Scientist: A tyrosine stands out at this site, on a strand right beside a tryptophan. It belongs to our target, the CRISPR-associated endoribonuclease Cas2 from Chloroflexota.

The target sequence is: MSDSTLYIIAYDIPNDKRRTKVHKLLCGYGYWTQYSLFECWLTKRHLVELRAKINRLVDASLDTIRLYRVCGACVEQAITIGSPEPREAVTIII

The starting antibody Fv is: VH: QVQLVQSGAEVRKPGASTKVSCKASGYTFDDYGYHWVRQAPGQGLEWMGIIYPYADVTTYAQKLQGRVTMTRDTSTSTVYMELSSLRSEDTAVYYCARGTYIPSNRNFALDYWGQGTLVTVSS VL: QSVLTQPSSVSGTPGQRVTISCSGSSSNSNFYGVNWYQQLPGTAPKLLIYGNNKRPSGVPDRFSGSKSGTSASLAISGLQSEDEADYYCAAWDYRHQVYVFGGGTKLTVL

In silico complex, binder last:
């Protein structure tokens, strides 16, 4: 069994092309919850790989990416206010 | 029109490897993850793993770790599943399926499936 | 790792309503949606219900899904002979990054 830890990944990337590439990269590691913020359950191996891939895509002088490790018990205490279902879920209907 | 077309049936000997292809068409290939699911004769569905082509990241079922490799070729919109050190219990129909992510549920819907590829492992 | 438990078989007669249960053993069922797949004999599975209760285009409204706590249910009203198939519930275990299928339920139409 692989151990995964939740990371909240927030980024501020002014350049549109780099931001789009980082967004698509993160879609392989987690899910997009809101503007420039992802929830990613990462094993140690996936975390190392993701950090290396991010480093190759960003401009360290202009871009900021923060990865916040969230304890397992803390995850269940999260509170959501607002709409539970985004419109993107409807696109499965073809 | 969304389609997933898999390579043809295979017969392999124990200890060999098999590599099944799944070609996607009708949509943007690397906007999705691709799951592999197998079904032994008379049995239920068994998830094998997922590949995200754009990120080139894979996650495999723990039971298959070390024997399965999933790869992609973006230029041909194709994903591959290779299973090594084959045993008779690996005889199954192997399916690829497109995973559409549902953010509100933190879930994947496997909304389109390939036709399946029978892999028979016999001496 | 999470397990989804289904009855091995259910049966009904044409026109009746049948239900198929899907029980989870962990909290991941409370956080994640349940999908349902129909597999007709000799064919690939087909997505029948996603996100607990939503139907893809082309799935009749006599198929419906629900979820309460760790339990999910697929209901088929107006049962027809062509509904005879295997039905699987499934969910993504987001914490372990695995897709979990139930054991499957064979529906027999009498």
């Amino acid at each position: 069994m692989s151990d995964s830890t939740l990371y909240i990944i927030a980024y501020d990337i002014p350049n549109d092309k780099r931001r789009t590439k980082v967004h698509k990269l993160l879609c392989g590691y987690g899910y997009w919850t809101q503007y420039s913020l992802f929830e990613c359950w990462l094993t140690k191996r996936h975390l190392v790989e993701l950090r290396a891939k991010i480093n190759r895509l960003v401009d360290a002088s202009l871009d900021t990416i923060r990865l916040y490790r969230v304890c397992g018990a803390c995850v269940e205490q999260a509170i959501t206010i607002g709409s539970p279902e985004p419109r993107e879920a409807v696109t499965i209907i073809i | 029109q969304v389609q997933l077309v898999q390579s043809g049936a295979e017969v392999r000997k124990p200890g060999a490897s098999t590599k099944v292809s799944c070609k996607a068409s009708g949509y943007t290939f690397d906007d999705y993850g691709y799951h592999w699911v197998r079904q032994a004769p008379g049995q239920g569905l068994e998830w094998m793993g997922i590949i995200y082509p754009y990120a080139d990241v894979t996650t495999y079922a723990q039971k298959l770790q070390g024997r399965v490799t999933m790869t992609r070729d973006t230029s041909t919109s194709t994903v591959y599943m290779e299973l090594s050190s084959l045993r008779s219990e690996d005889t199954a129909v192997y399916y690829c399926a497109r995973g559409t992510y549902i953010p509100s549920n933190r879930n994947f819907a496997l909304d389109y499936w390939g036709q399946g590829t029978l892999v028979t492992v016999s001496s | 790792q999470s397990v989804l438990t289904q009855p091995s078989s259910v049966s009904g007669t044409p026109g009746q309503r049948v239900t198929i249960s899907c029980s989870g053993s962990s909290s991941n069922s409370n956080f994640y949606g349940v999908n349902w797949y129909q597999q007709l004999p000799g064919t690939a599975p087909k997505l029948l219900i996603y996100g607990n209760n939503k139907r893809p285009s082309g799935v009749p409204d006599r198929f419906s899904g629900s979820k309460s706590g760790t339990s999910a249910s697929l209901a088929i009203s107006g049962l027809q002979s062509e509904d005879e198939a295997d039905y699987y519930c499934a969910a993504w275990d987001y914490r372990h990054q695995v897709y979990v299928f139930g054991g499957g339920t064979k529906l027999t139409v009498l």

How do the two meet?

Colleague: All the structures and outcomes here are model predictions, untested by experiment. Numbering is sequential along each chain; antibody residues carry VH or VL, and unprefixed residues are the target's. That tyrosine, Y31, contacts VH Y101 and VL Y94. VH D30 and VH D31 form salt bridges with K24, while CDR-H2 lies along the helix bearing K24 to Y29 and reaches H46 and K53.

Scientist: What does VH Y54→W do in CDR-H2?

Colleague: Computed binding goes down. The tyrosine rests against K24 and L25, whereas tryptophan leaves no reliably placed complex. The larger ring may fit poorly against this helix. The starting design remains the baseline.

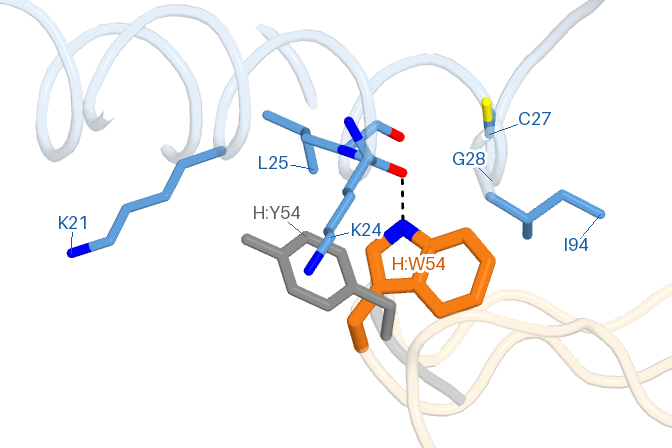
VH Y54→W near target K24 and L25, with the old side chain gray, the new one orange and target residues blue. The close-ups each come from a single predicted structure, whose polar contacts are dashed; only those that persist from model to model count as bonds in the text.

Scientist: And VH F108→R in CDR-H3?

Colleague: That is computed to be favorable, and becomes the baseline. Neither side chain holds a consistent target contact in this comparison, but the antibody shifts, and VL Y32 replaces VH Y101 against Y31. The benefit may be indirect, through loop shape or docking angle.

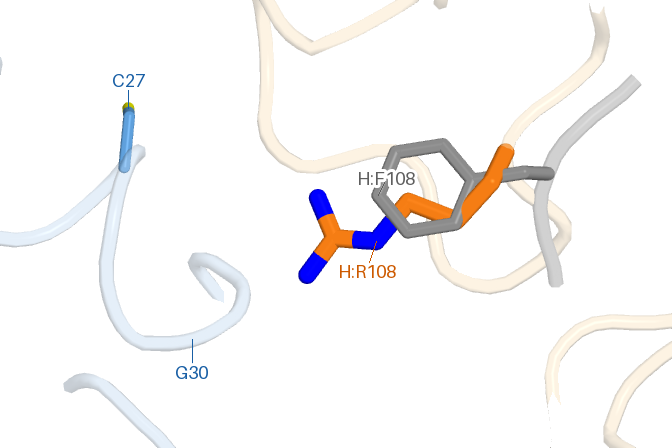
VH F108→R with target C27 and G30.

Scientist: What about VL S57→N in CDR-L2?

Colleague: Computed binding is essentially unchanged, so the baseline stays. Serine only grazes I94, and asparagine finds no lasting partner. As the pose moves, VH S104 meets E88 and VL Y32 leaves Y31, possibly an even trade.

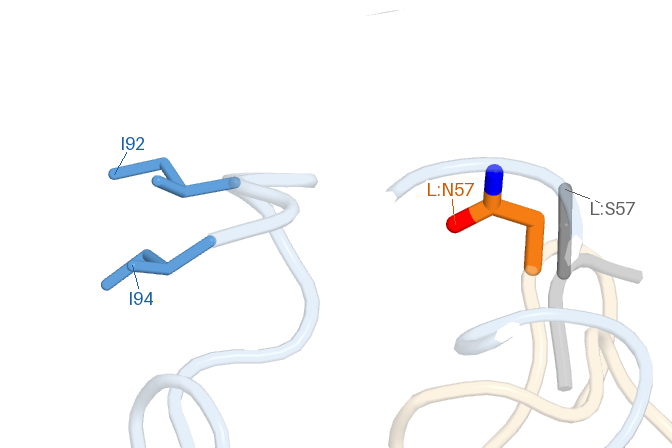
VL S57→N with target I92 and I94.

Scientist: Suppose we make VH T100→S in CDR-H3?

Colleague: It is computed to be neutral, and we keep threonine. In this baseline the position has no persistent target contact, with or without its methyl group. The pose shifts and VL Y32 again leaves Y31, suggesting that contact is dispensable.

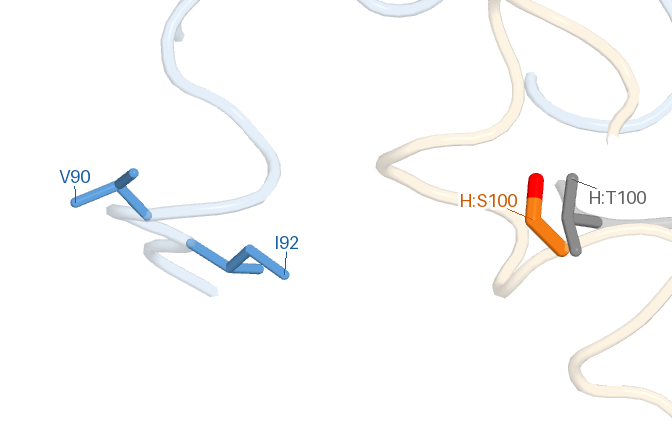
VH T100→S with target V90 and I92.

Scientist: How does a candidate with VH P103→Y and VL Y94→R fare?

Colleague: It is expected to be a stronger binder, and both mutations join the baseline. The CDR-H3 proline lay against W32; the tyrosine instead meets H23, K24, C27 and I93. In CDR-L3, arginine only brushes W41, where tyrosine had packed.

The pose changes too. VH I102 gains K24, and VH N105 settles against Y31 and hydrogen-bonds to the W32 backbone. VH R106 leaves Y31, and VL R95 loses a backbone hydrogen bond to S4. Reseating CDR-H3 across helix and strand plausibly helps, but neither mutation can be credited alone.

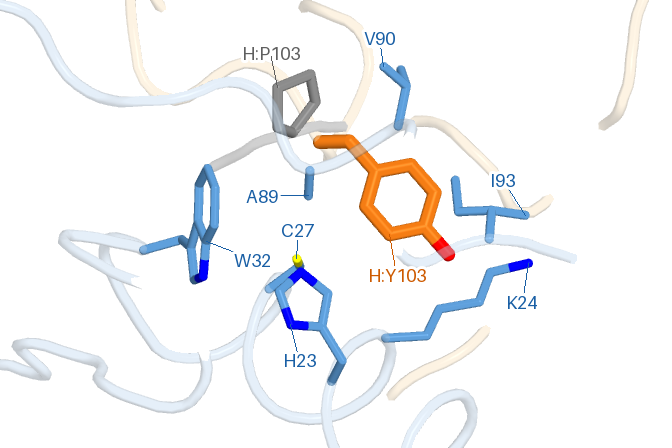
VH P103→Y with target residues including H23, K24, C27 and W32.

Scientist: What happens next door with VH I102→D?

Colleague: The mutation is computed to be unfavorable, and isoleucine stays. It packs against K24 and C27, while aspartate holds neither. VH Y103 also loses those two, and VH T58 loses its backbone bond to R45. New contacts from VH Y101 to Y31 and W32, and from VH Y103 to H23, apparently cannot compensate. A nearby lysine need not reward an acid, since its long hydrocarbon stem also offers a nonpolar surface.

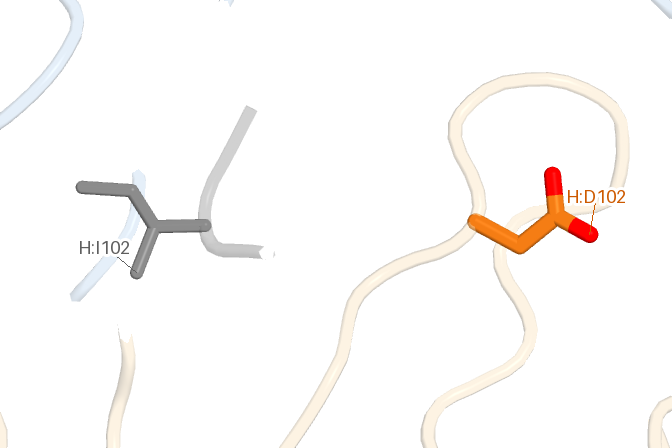
VH I102→D, with the old binder laid onto the new pose and no target residue close enough to draw.

Scientist: Back in CDR-H2, what about VH T58→N?

Colleague: Computed binding goes down sharply, so we retain threonine. It makes backbone hydrogen bonds with R45 and H46, and with asparagine the docking becomes uncertain. Although both are polar, threonine branches close to the main chain and may hold the shape those bonds require.

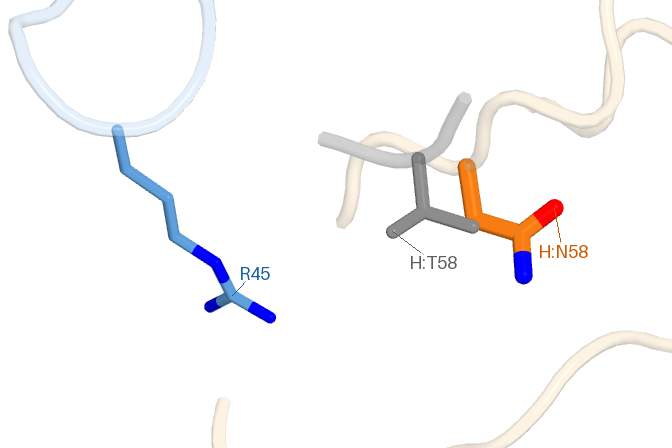
VH T58→N with target R45.

Scientist: What if we make VH Y103→E?

Colleague: Computed binding holds about level, and the baseline stands. Glutamate keeps H23 and C27 but gives up K24 and I93. VH R106 gains Y31, while VH N105 loses its bond to the W32 backbone. An aromatic ring therefore seems optional here.

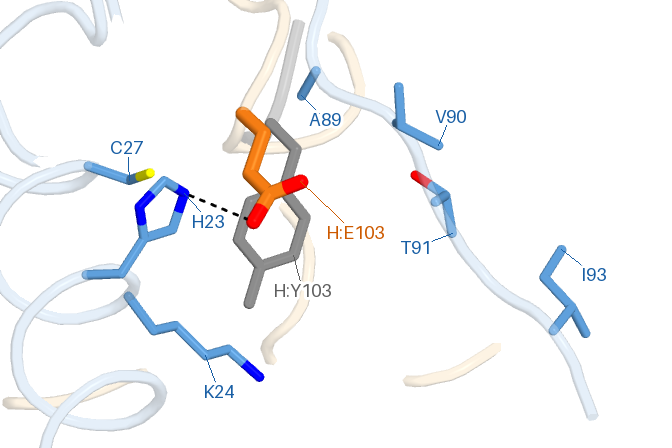
VH Y103→E with target residues including H23, K24, C27 and I93.

Scientist: And VH Y54→T?

Colleague: This candidate is expected to be a much weaker binder, and is set aside. Once the ring against K24 and L25 is gone, no dependable binding geometry emerges. Threonine probably falls short of that surface. With tryptophan also unfavorable, the position seems to need a fairly exact size and shape.

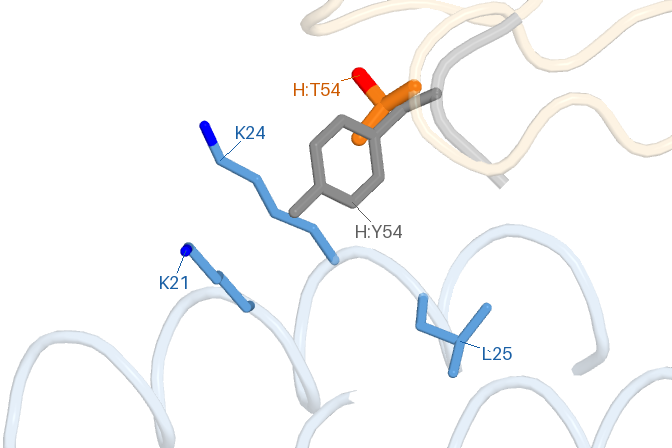
VH Y54→T with target K21, K24 and L25.

Scientist: How about VH D56→E together with VH Y103→F?

Colleague: The pair is computed to be roughly neutral, and neither is kept. In CDR-H2, aspartate's backbone hydrogen bond with K53 gives way to a glancing contact. Phenylalanine retains H23 and K24 but loses C27 and I93, and VH A55 leaves L25. Several gains may offset this: VH D30 makes a backbone bond with K24, VH T59 meets H46, and VL R94 forms a salt bridge with E39.

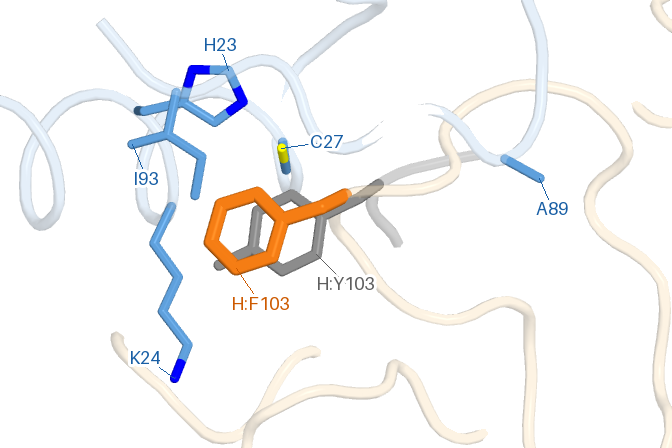
VH Y103→F with target residues including H23, K24, C27 and I93.

Scientist: What does VH A109→T do in CDR-H3?

Colleague: Computed binding goes up, making this the baseline. Neither alanine nor threonine has a stable hold on the target. Elsewhere, VH T59 now lies against H46 and hydrogen-bonds to it, while VH A55 leaves L25. The threonine may adjust how the loops sit, though the contacts don't reveal how.

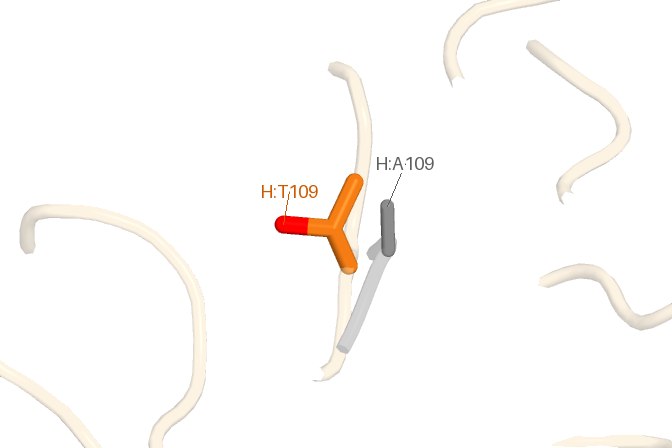
VH A109→T, with no target residue close enough to draw.

Scientist: And VH R106→W in the same loop?

Colleague: There is no real change in computed binding, so arginine stays. Its salt bridges with E85 and E88 are exchanged for tryptophan packing on P86. Aromatic rings often sit well against proline, so this target loop may accept either kind of partner.

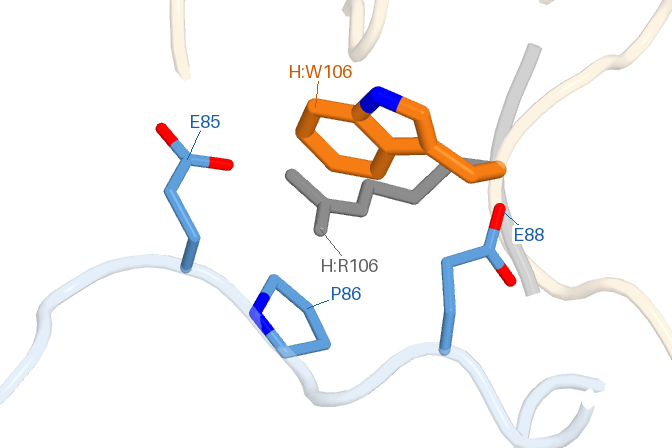
VH R106→W with target E85, P86 and E88.

Scientist: What comes of combining VH I102→F and VL R94→K?

Colleague: The combination is computed to be unfavorable, and we drop both. Phenylalanine keeps isoleucine's contacts with K24 and C27. The VL arginine, which now lies against Y31, becomes a lysine that only skims W41, and VH T59 loses its hydrogen bond to H46. Arginine's flat end may suit an aromatic face better than lysine's amine, but the phenylalanine could also be responsible.

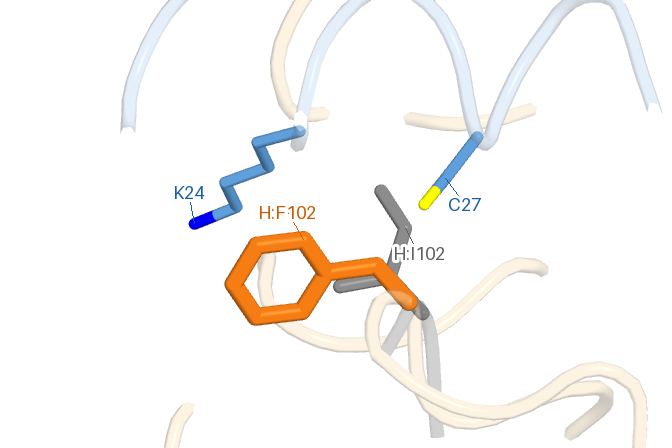
VH I102→F with target K24 and C27.

Scientist: What about VH Y103→F with VH N105→P?

Colleague: Computed binding goes down a long way, and the baseline is retained. Phenylalanine keeps H23 and K24 and adds T20. The asparagine had packed against Y31, W32 and R87, hydrogen-bonding to W32 itself and to the backbones of W32 and R87. Proline keeps only packing with W32. Although VH A55 regains L25, VH T58 loses its backbone bond to R45, and VH T59 leaves H46.

Proline cannot donate hydrogen bonds and restricts loop shape. It is the likelier cause, since phenylalanine was tolerated in an earlier pair, but it is not tested alone.

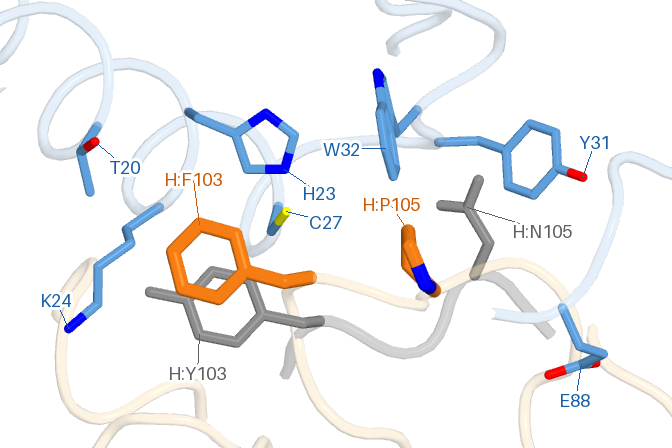
VH Y103→F and VH N105→P with target residues including H23, K24, Y31 and W32.

Scientist: And VH S104→D with VH R108→K?

Colleague: That candidate is expected to bind about as well as the baseline, and is not adopted. Serine lightly touches E88 and A89, whereas aspartate packs against A89. The arginine by now lies against Y31 and hydrogen-bonds to it; lysine does neither. VH R106 also loses its salt bridge with E85. Those contacts may be dispensable, or the aspartate may compensate.

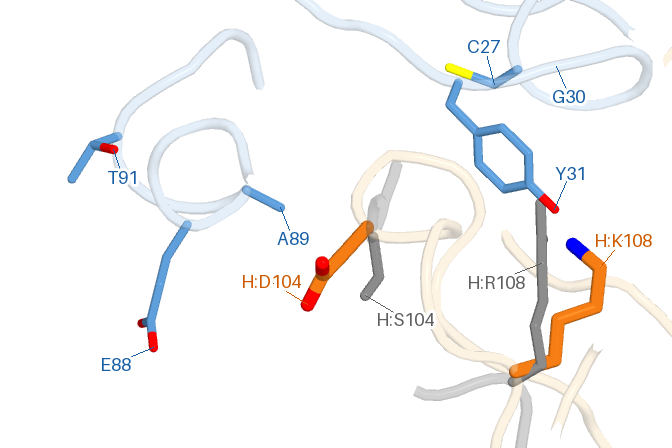
VH S104→D and VH R108→K with target residues including Y31, E88 and A89.

Scientist: Which design comes out best overall?

Colleague: The one carrying VH P103→Y, VH F108→R, VH A109→T and VL Y94→R. It is expected to be a much stronger binder than the start, with a confidently modelled interface.

Its sequence is: VH: QVQLVQSGAEVRKPGASTKVSCKASGYTFDDYGYHWVRQAPGQGLEWMGIIYPYADVTTYAQKLQGRVTMTRDTSTSTVYMELSSLRSEDTAVYYCARGTYIYSNRNRTLDYWGQGTLVTVSS VL: QSVLTQPSSVSGTPGQRVTISCSGSSSNSNFYGVNWYQQLPGTAPKLLIYGNNKRPSGVPDRFSGSKSGTSASLAISGLQSEDEADYYCAAWDRRHQVYVFGGGTKLTVL

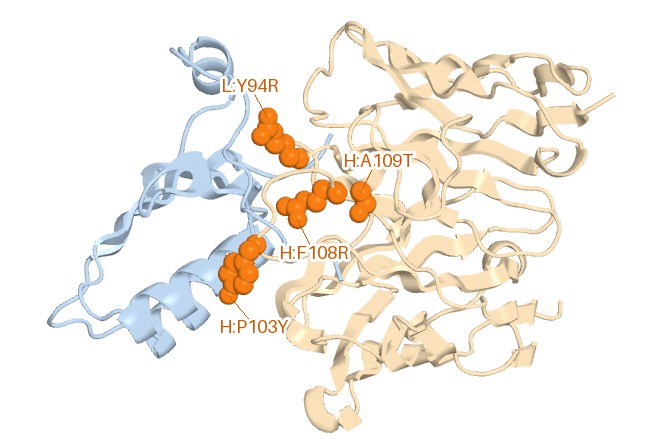
The whole final complex, with the target pale blue, the binder pale orange and side chains that differ from the start as orange spheres.

Scientist: So what does this target want from a binder?

Colleague: The predictions favor covering the K24 helix with tyrosine at VH 54 and a nonpolar side chain, preferably isoleucine, at VH 102. They favor threonine at VH 58 beside R45 and H46, and probably a small hydrogen-bonding residue like asparagine at VH 105 for W32 and R87. The best design also sets arginines at VH 108 and VL 94 against Y31, though the worth of each contact is unresolved. Threonine at VH 109 appears to help indirectly, and VH 103 and VH 106 allow quite different chemistries.

The predictions argue against tryptophan or threonine at VH 54, asparagine at VH 58 and aspartate at VH 102. They also disfavor pairing VH I102→F with VL R94→K and, most likely, putting proline at VH 105.